# Reshaping a minibinder against a TIGR03067 domain

The surface that the binder covered lay across several strands of a TIGR03067 domain-containing protein from Aquisphaera. It combined aromatic and aliphatic side chains with charged residues from the strands, nearby loops and a short helix.

Target sequence: MSTTVMLAISLAALGGDPPADDLKALQGTWEVVAMEREKETVPAEDFKGWTARYEGNKVTLMDGDRVHRRGIVTLDPSRTPRSINTWDRDGPYEDQTSPGIYEIQGDTLKLAFAKPGQERPTAFTTKTGPAVLVVTYKRAKK

Starting minibinder, 72 residues: MIEELRRLLEEFERLDREVGEGRDYDELYEVAERVYRLWKEAAARGFAEEAASLRKRYPLGRRVAVLSVYAK

Computed backbone of the complex, before any changes:
Amino acid sequence: MSTTVMLAISLAALGGDPPADDLKALQGTWEVVAMEREKETVPAEDFKGWTARYEGNKVTLMDGDRVHRRGIVTLDPSRTPRSINTWDRDGPYEDQTSPGIYEIQGDTLKLAFAKPGQERPTAFTTKTGPAVLVVTYKRAKK
Amino acid sequence: MIEELRRLLEEFERLDREVGEGRDYDELYEVAERVYRLWKEAAARGFAEEAASLRKRYPLGRRVAVLSVYAK
């Protein structure tokens, strides 16, 4: 079967965005626009100015110009929900991996994470299940 | 309770300045968690106006809800 046929089948089977393109779609800077932690909605003024920047598989979490966290992400778009692991380079979870799920739709990115050692979330909510953080981003304008 | 929250907010702002000067972030996150928890407890126990006044007086403390997510 030719490469062209495999690509066309893959695109049709996966609804438009092939799984291999998710890391490319993730690239750039994203601004937090909604956050839920520990079963409660975080007010917008509390996360104003928070961004995530993806360069390859590297993620940097920032508050304005100040870097707070650096990590490496690994995506598995073959899972439902699509899974993401974030390994922390430094900080309280240094050398540990937080299991999560993600959804990219255009300029909107939604993530849910559990703490290291916990089960992967199956839904974007902290009200049930293992997720301790759900965050929604919008792609930042350049 | 309110006096303890005020002291923690002062410590948070000091640590926030120090991490901007190269200090490790771990203590900042720990204090952020303590501020976050005590602020919510104070509001729930009838000190809501006092707690709100402190958040206005220490505006950097609004970030504790986000920063405390990664506290140990």

All structures and binding effects here came from evaluating computer models of the interface, and none was measured. Each variant was built on, and compared with, the best design so far, called the parent sequence.

## 1. p.Arg55Lys, p.Arg63Ser and p.Val69Ser

Together, these three mutations were predicted to impair binding. In the parent sequence, Arg55 in helix 3 formed a salt bridge with target Asp46. In helix 4, Arg63 paired with target Asp63 and hydrogen-bonded to the Lys48 backbone, while Val69 lay against target Arg37 and Leu133. The variant could not be placed reliably, and no single mutation could be blamed.

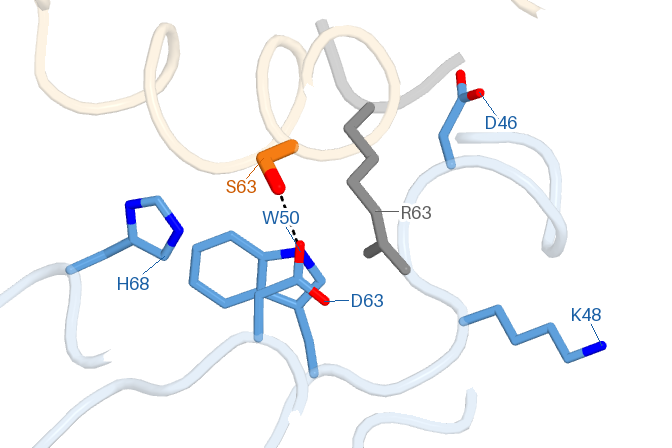
The p.Arg63Ser site near target Lys48, Trp50 and Asp63, with the old side chain gray, the new one orange and target residues blue. The close-ups each come from a single predicted structure, whose polar contacts are dashed; the description keeps to bonds found in a majority of the models.

## 2. p.Arg37Glu

This charge reversal in helix 2 was computed to be unfavorable. Binder Arg37 sat near the like-charged target Arg37 but also formed a salt bridge with target Glu38. Glutamate may have exchanged one repulsion for another while losing that bridge, though the modelled complex was too uncertain to tell.

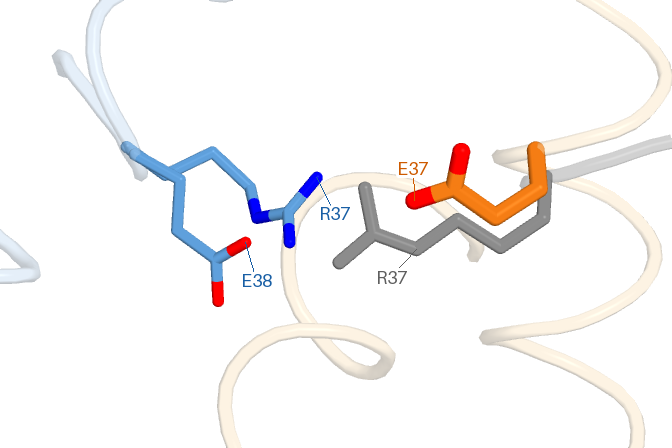
The p.Arg37Glu site with target Arg37 and Glu38.

## 3. p.Leu67Arg

Arginine at this helix 4 position was predicted to impair binding. Leu67 had rested on the rings of target Trp50 and His68, and the variant had no dependable binding geometry. Burying a charge in place of a compact hydrocarbon was probably costly.

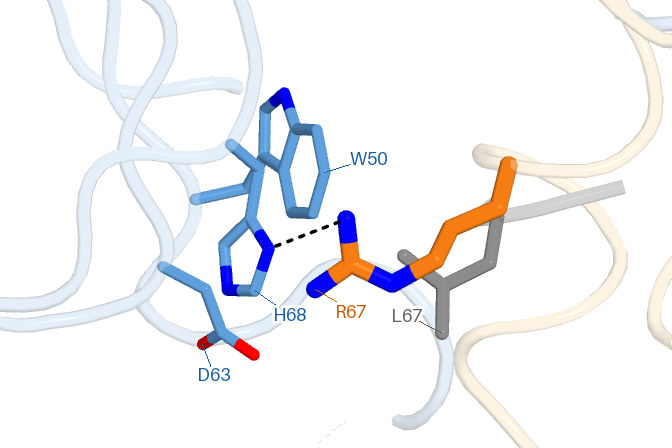
The p.Leu67Arg site with target Trp50, Asp63 and His68.

## 4. p.Asp26Glu

Lengthening this acidic side chain in helix 2 was computed to be neutral. Asp26 only grazed target Gly91 and Pro92, and glutamate made no lasting contact, so little appeared to be at stake.

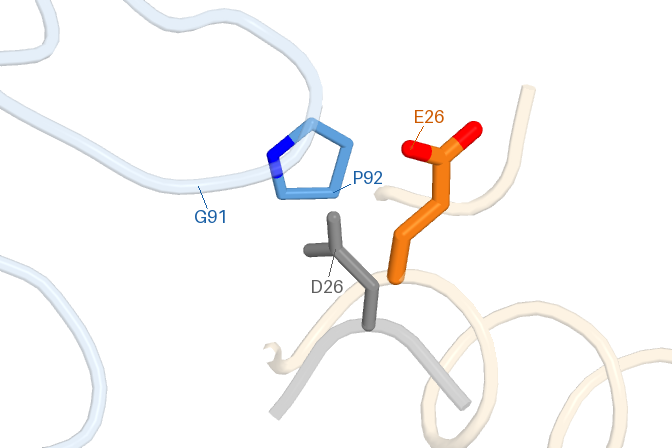
The p.Asp26Glu site with target Gly91 and Pro92.

## 5. p.Tyr70Trp

A larger ring at the end of helix 4 was predicted to improve binding. Tyr70 had touched target Leu61 and Arg69. Tryptophan kept Arg69 and reached target Tyr93, Phe113, Lys115, Val132 and Leu133, suggesting that the indole filled a largely hydrophobic patch more completely.

Nearby, binder Tyr25 moved its hydrogen bond from the backbone of target Val67 to that of His68, and binder Tyr29 lost its own bond to that backbone. This variant became the parent sequence.

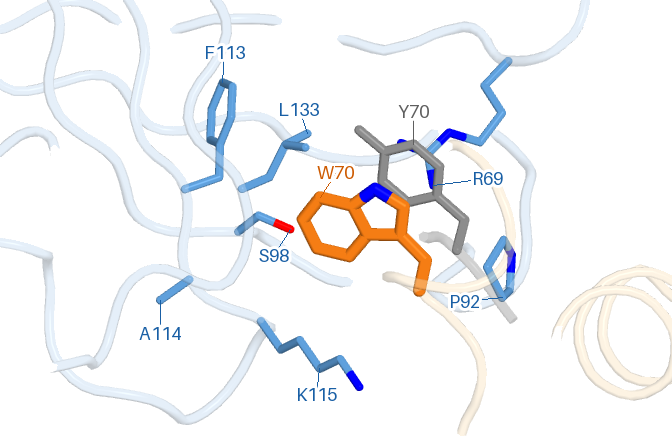
The p.Tyr70Trp site with target Arg69, Phe113, Lys115 and Leu133.

## 6. p.Val66Ile

Adding one carbon at this helix 4 position was computed to be favorable. Isoleucine met the same target residues as valine, Met35, Phe47 and Trp50, and plausibly fitted their hydrophobic pocket more snugly. Binder Tyr25 and Tyr29 also settled against target His68, while Trp70 left target Arg69. The mutation was carried forward.

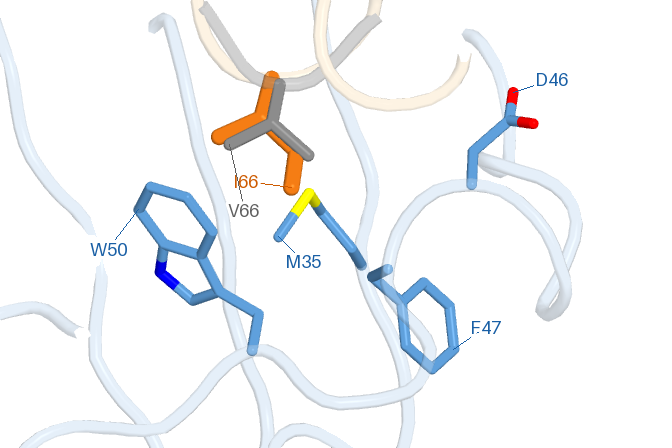
The p.Val66Ile site with target Met35, Phe47 and Trp50.

## 7. p.Tyr25Asp

Replacing this loop tyrosine with aspartate was predicted to improve binding. Tyr25 had hydrogen-bonded to the target His68 backbone and lain against His68, Arg69, Asp90, Gly91 and Pro92. Aspartate touched only Gly91.

The local contacts did not explain the gain. A new salt bridge between binder Arg62 and target Asp63 may have contributed, as may aspartate's general suitability for capping the start of a helix. Asp25 joined the parent sequence.

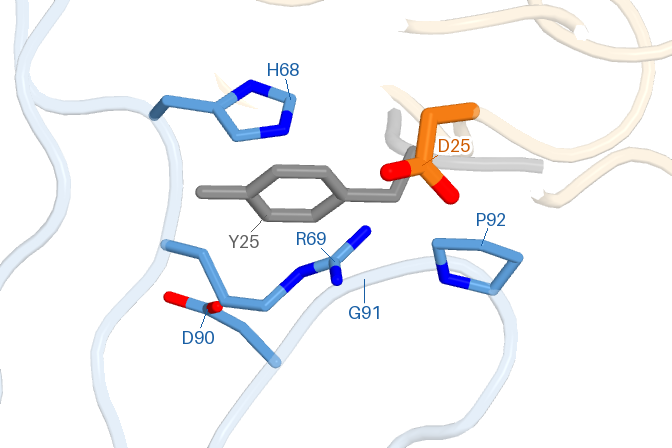
The p.Tyr25Asp site with target His68, Arg69, Asp90, Gly91 and Pro92.

## 8. p.Tyr29His

Histidine at this helix 2 position was computed to be unfavorable. Like tyrosine, it leaned on target Pro92, and it even added a hydrogen bond to target Arg69. Aromatic rings stack well on proline, and the new bond perhaps failed to compensate for a smaller, more polar ring.

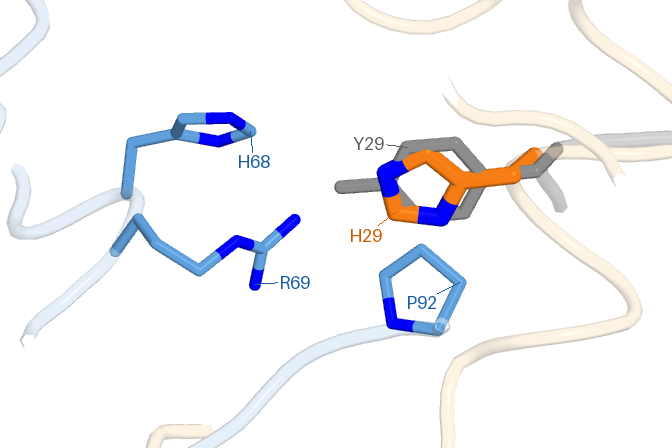
The p.Tyr29His site with target His68, Arg69 and Pro92.

## 9. p.Tyr29Thr

Threonine at the same position was predicted to impair binding greatly. It removed the ring that had covered target Pro92, and the binder's placement became uncertain. The decline from tyrosine to histidine to threonine suggested a need for a broad aromatic face.

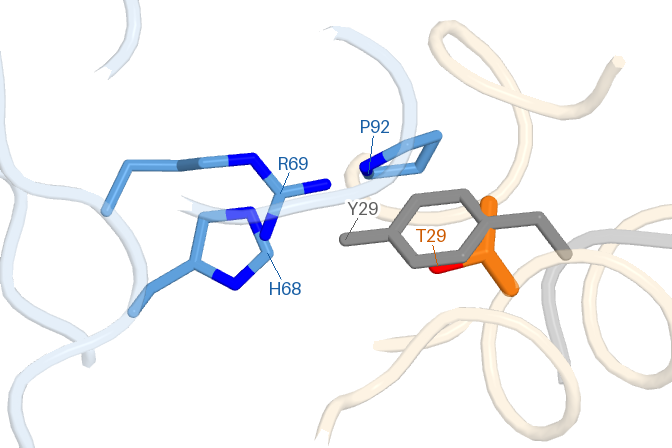
The p.Tyr29Thr site with target His68, Arg69 and Pro92.

## 10. p.Tyr36Trp

This aromatic exchange in helix 2 left predicted binding essentially unchanged. Both rings lay against target Arg37. Tryptophan added a hydrogen bond to target Glu38, while binder Asp25 lost touch with target Gly91. Either ring seemed adequate, and the parent sequence kept tyrosine.

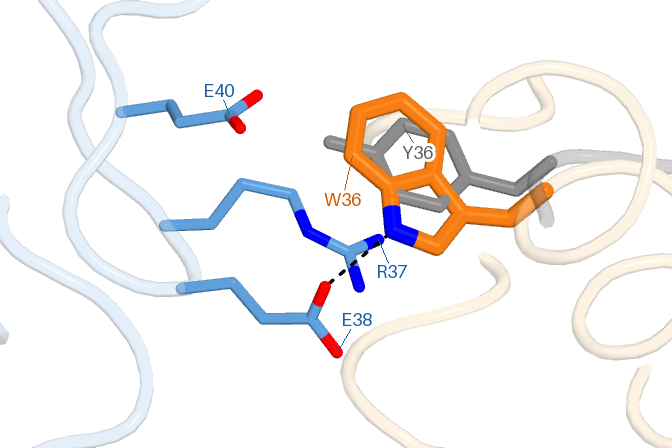
The p.Tyr36Trp site with target Arg37, Glu38 and Glu40.

## 11. p.Asp26Gly

Removing this side chain was computed to be unfavorable. Asp26 had merely brushed target Pro92, and glycine had no persistent partner. Farther away, binder Leu67 lost contact with target Trp50, so the cost may have been indirect.

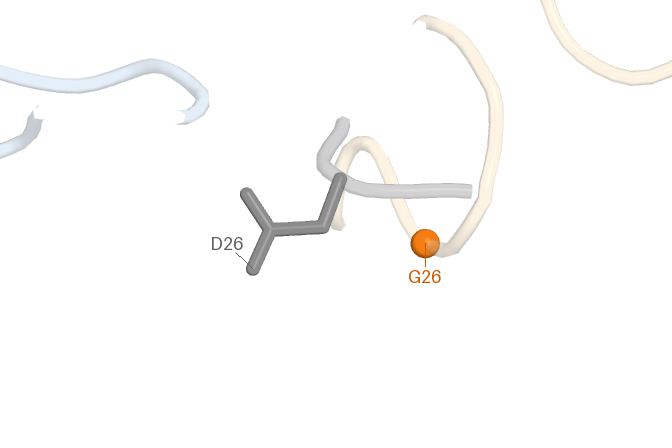
The p.Asp26Gly site, with the old binder laid onto the new pose and no target residue near enough to draw.

## 12. p.Asp26Gly, p.Phe47Tyr and p.Gly61Ala

In combination, these mutations were predicted to improve binding. None of the new residues, in helices 2, 3 and 4 respectively, held a stable contact with the target. Binder Asp25 also left target Gly91, and binder Ala65 left target Asp46, so the contacts offered no explanation.

Because Gly26 alone had been unfavorable, the gain presumably involved one or both of its companions. Alanine generally stabilizes a helix relative to glycine, but its effect was not isolated. All three mutations entered the parent sequence.

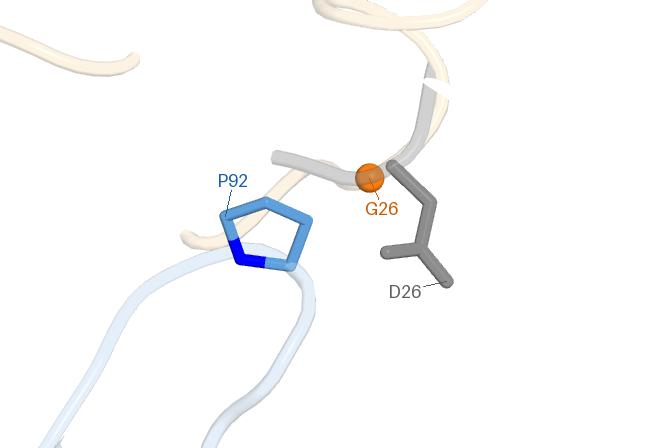
The p.Asp26Gly site with target Pro92.

## 13. p.Val69Ala

Trimming this helix 4 residue was computed to be highly unfavorable. Val69 had nestled against target Arg37, Val132 and Leu133, with a backbone hydrogen bond to Lys115. Alanine retained only the Arg37 contact and probably left a hydrophobic gap, although binder Trp70 regained target Arg69.

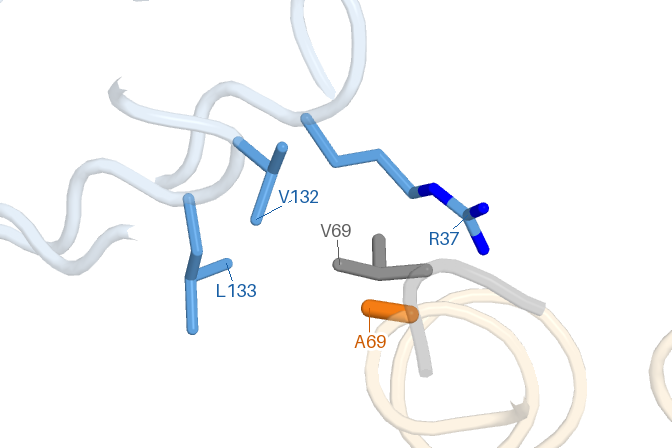
The p.Val69Ala site with target Arg37, Val132 and Leu133.

## 14. p.Ser68Val

Valine at the neighboring position was predicted to impair binding severely. Ser68 had hydrogen-bonded to target Arg37, whereas valine did so only through its backbone, and the binder shifted.

Binder Tyr36 came off target Arg37, and binder Asp16 lost its backbone hydrogen bond to target Arg66. New contacts, including a salt bridge from binder Glu33 to target Arg37, did not compensate. The site appeared to need serine's small size, its hydroxyl, or both.

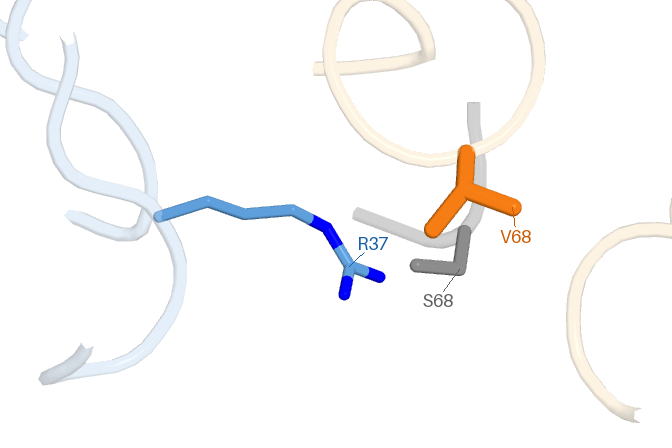
The p.Ser68Val site with target Arg37.

## 15. p.Val69Ile

Isoleucine here was computed to be about neutral and was not retained. It preserved the packing against target Arg37, Val132 and Leu133 but lost the backbone bond to Lys115. Set beside the alanine result, this suggested that hydrophobic filling mattered most and that valine supplied enough.

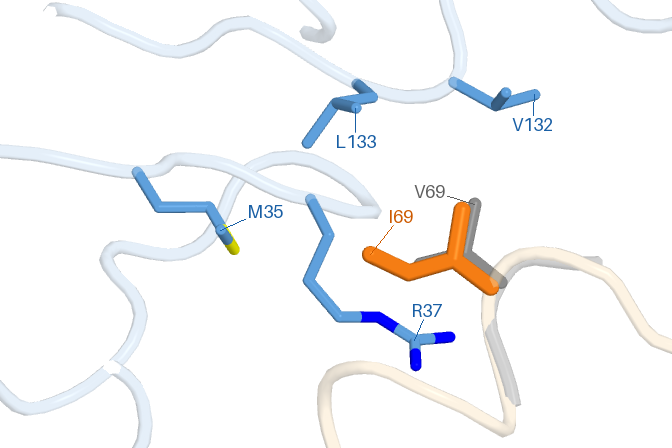
The p.Val69Ile site with target Met35, Arg37, Val132 and Leu133.

## 16. p.Arg62His

This helix 4 mutation was predicted to impair binding sharply. Arg62 had lain against target Asp46 and formed a salt bridge with target Asp63. No trustworthy arrangement emerged with histidine, which is shorter and mostly uncharged and probably could not serve these acidic partners.

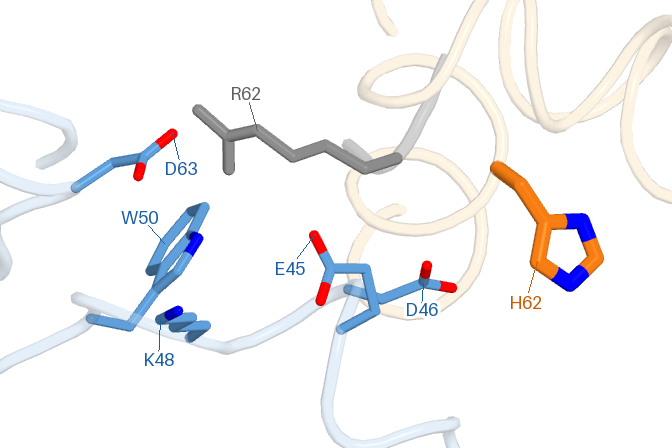
The p.Arg62His variant laid onto the earlier design's pose, with target Glu45, Asp46, Trp50 and Asp63.

## The resulting design

Variant 12 was the best overall, carrying p.Tyr25Asp, p.Asp26Gly, p.Phe47Tyr, p.Gly61Ala, p.Val66Ile and p.Tyr70Trp. It was predicted to bind far better than the starting design, with a confidently modelled interface.

Final sequence: MIEELRRLLEEFERLDREVGEGRDDGELYEVAERVYRLWKEAAARGYAEEAASLRKRYPLARRVAILSVWAK

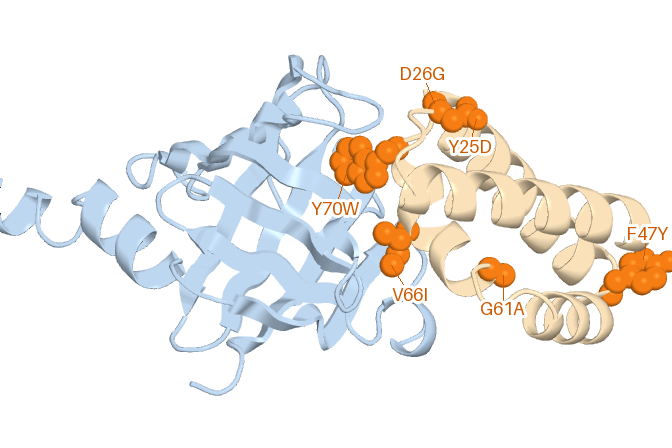
The final complex, with the target pale blue, the binder pale orange and side chains that differ from the start as orange spheres.

## What the predictions favored for this target

Helix 4 carried most of the interface. The predictions favored hydrophobic side chains matched to each target patch: Ile66 against Met35, Phe47 and Trp50; Leu67 against Trp50 and His68; valine or isoleucine at 69 against Val132 and Leu133; and Trp70 against Tyr93, Lys115, Val132 and Leu133.

Among these, they favored small, polar Ser68 beside target Arg37 and long, positive Arg62 near target Asp46 and Asp63. In helix 2, they favored Tyr29 over target Pro92 and accepted tyrosine or tryptophan at 36, while the preceding loop did better with Asp25 than tyrosine. Binder Asp16, Lys40, Arg55 and Arg63 supplied further salt bridges, though none was tested alone.

The changes to avoid in the binder were arginine at 67, glutamate at 37, valine at 68, smaller residues at 29 or 69, histidine at 62, and glycine at 26 without its accompanying mutations.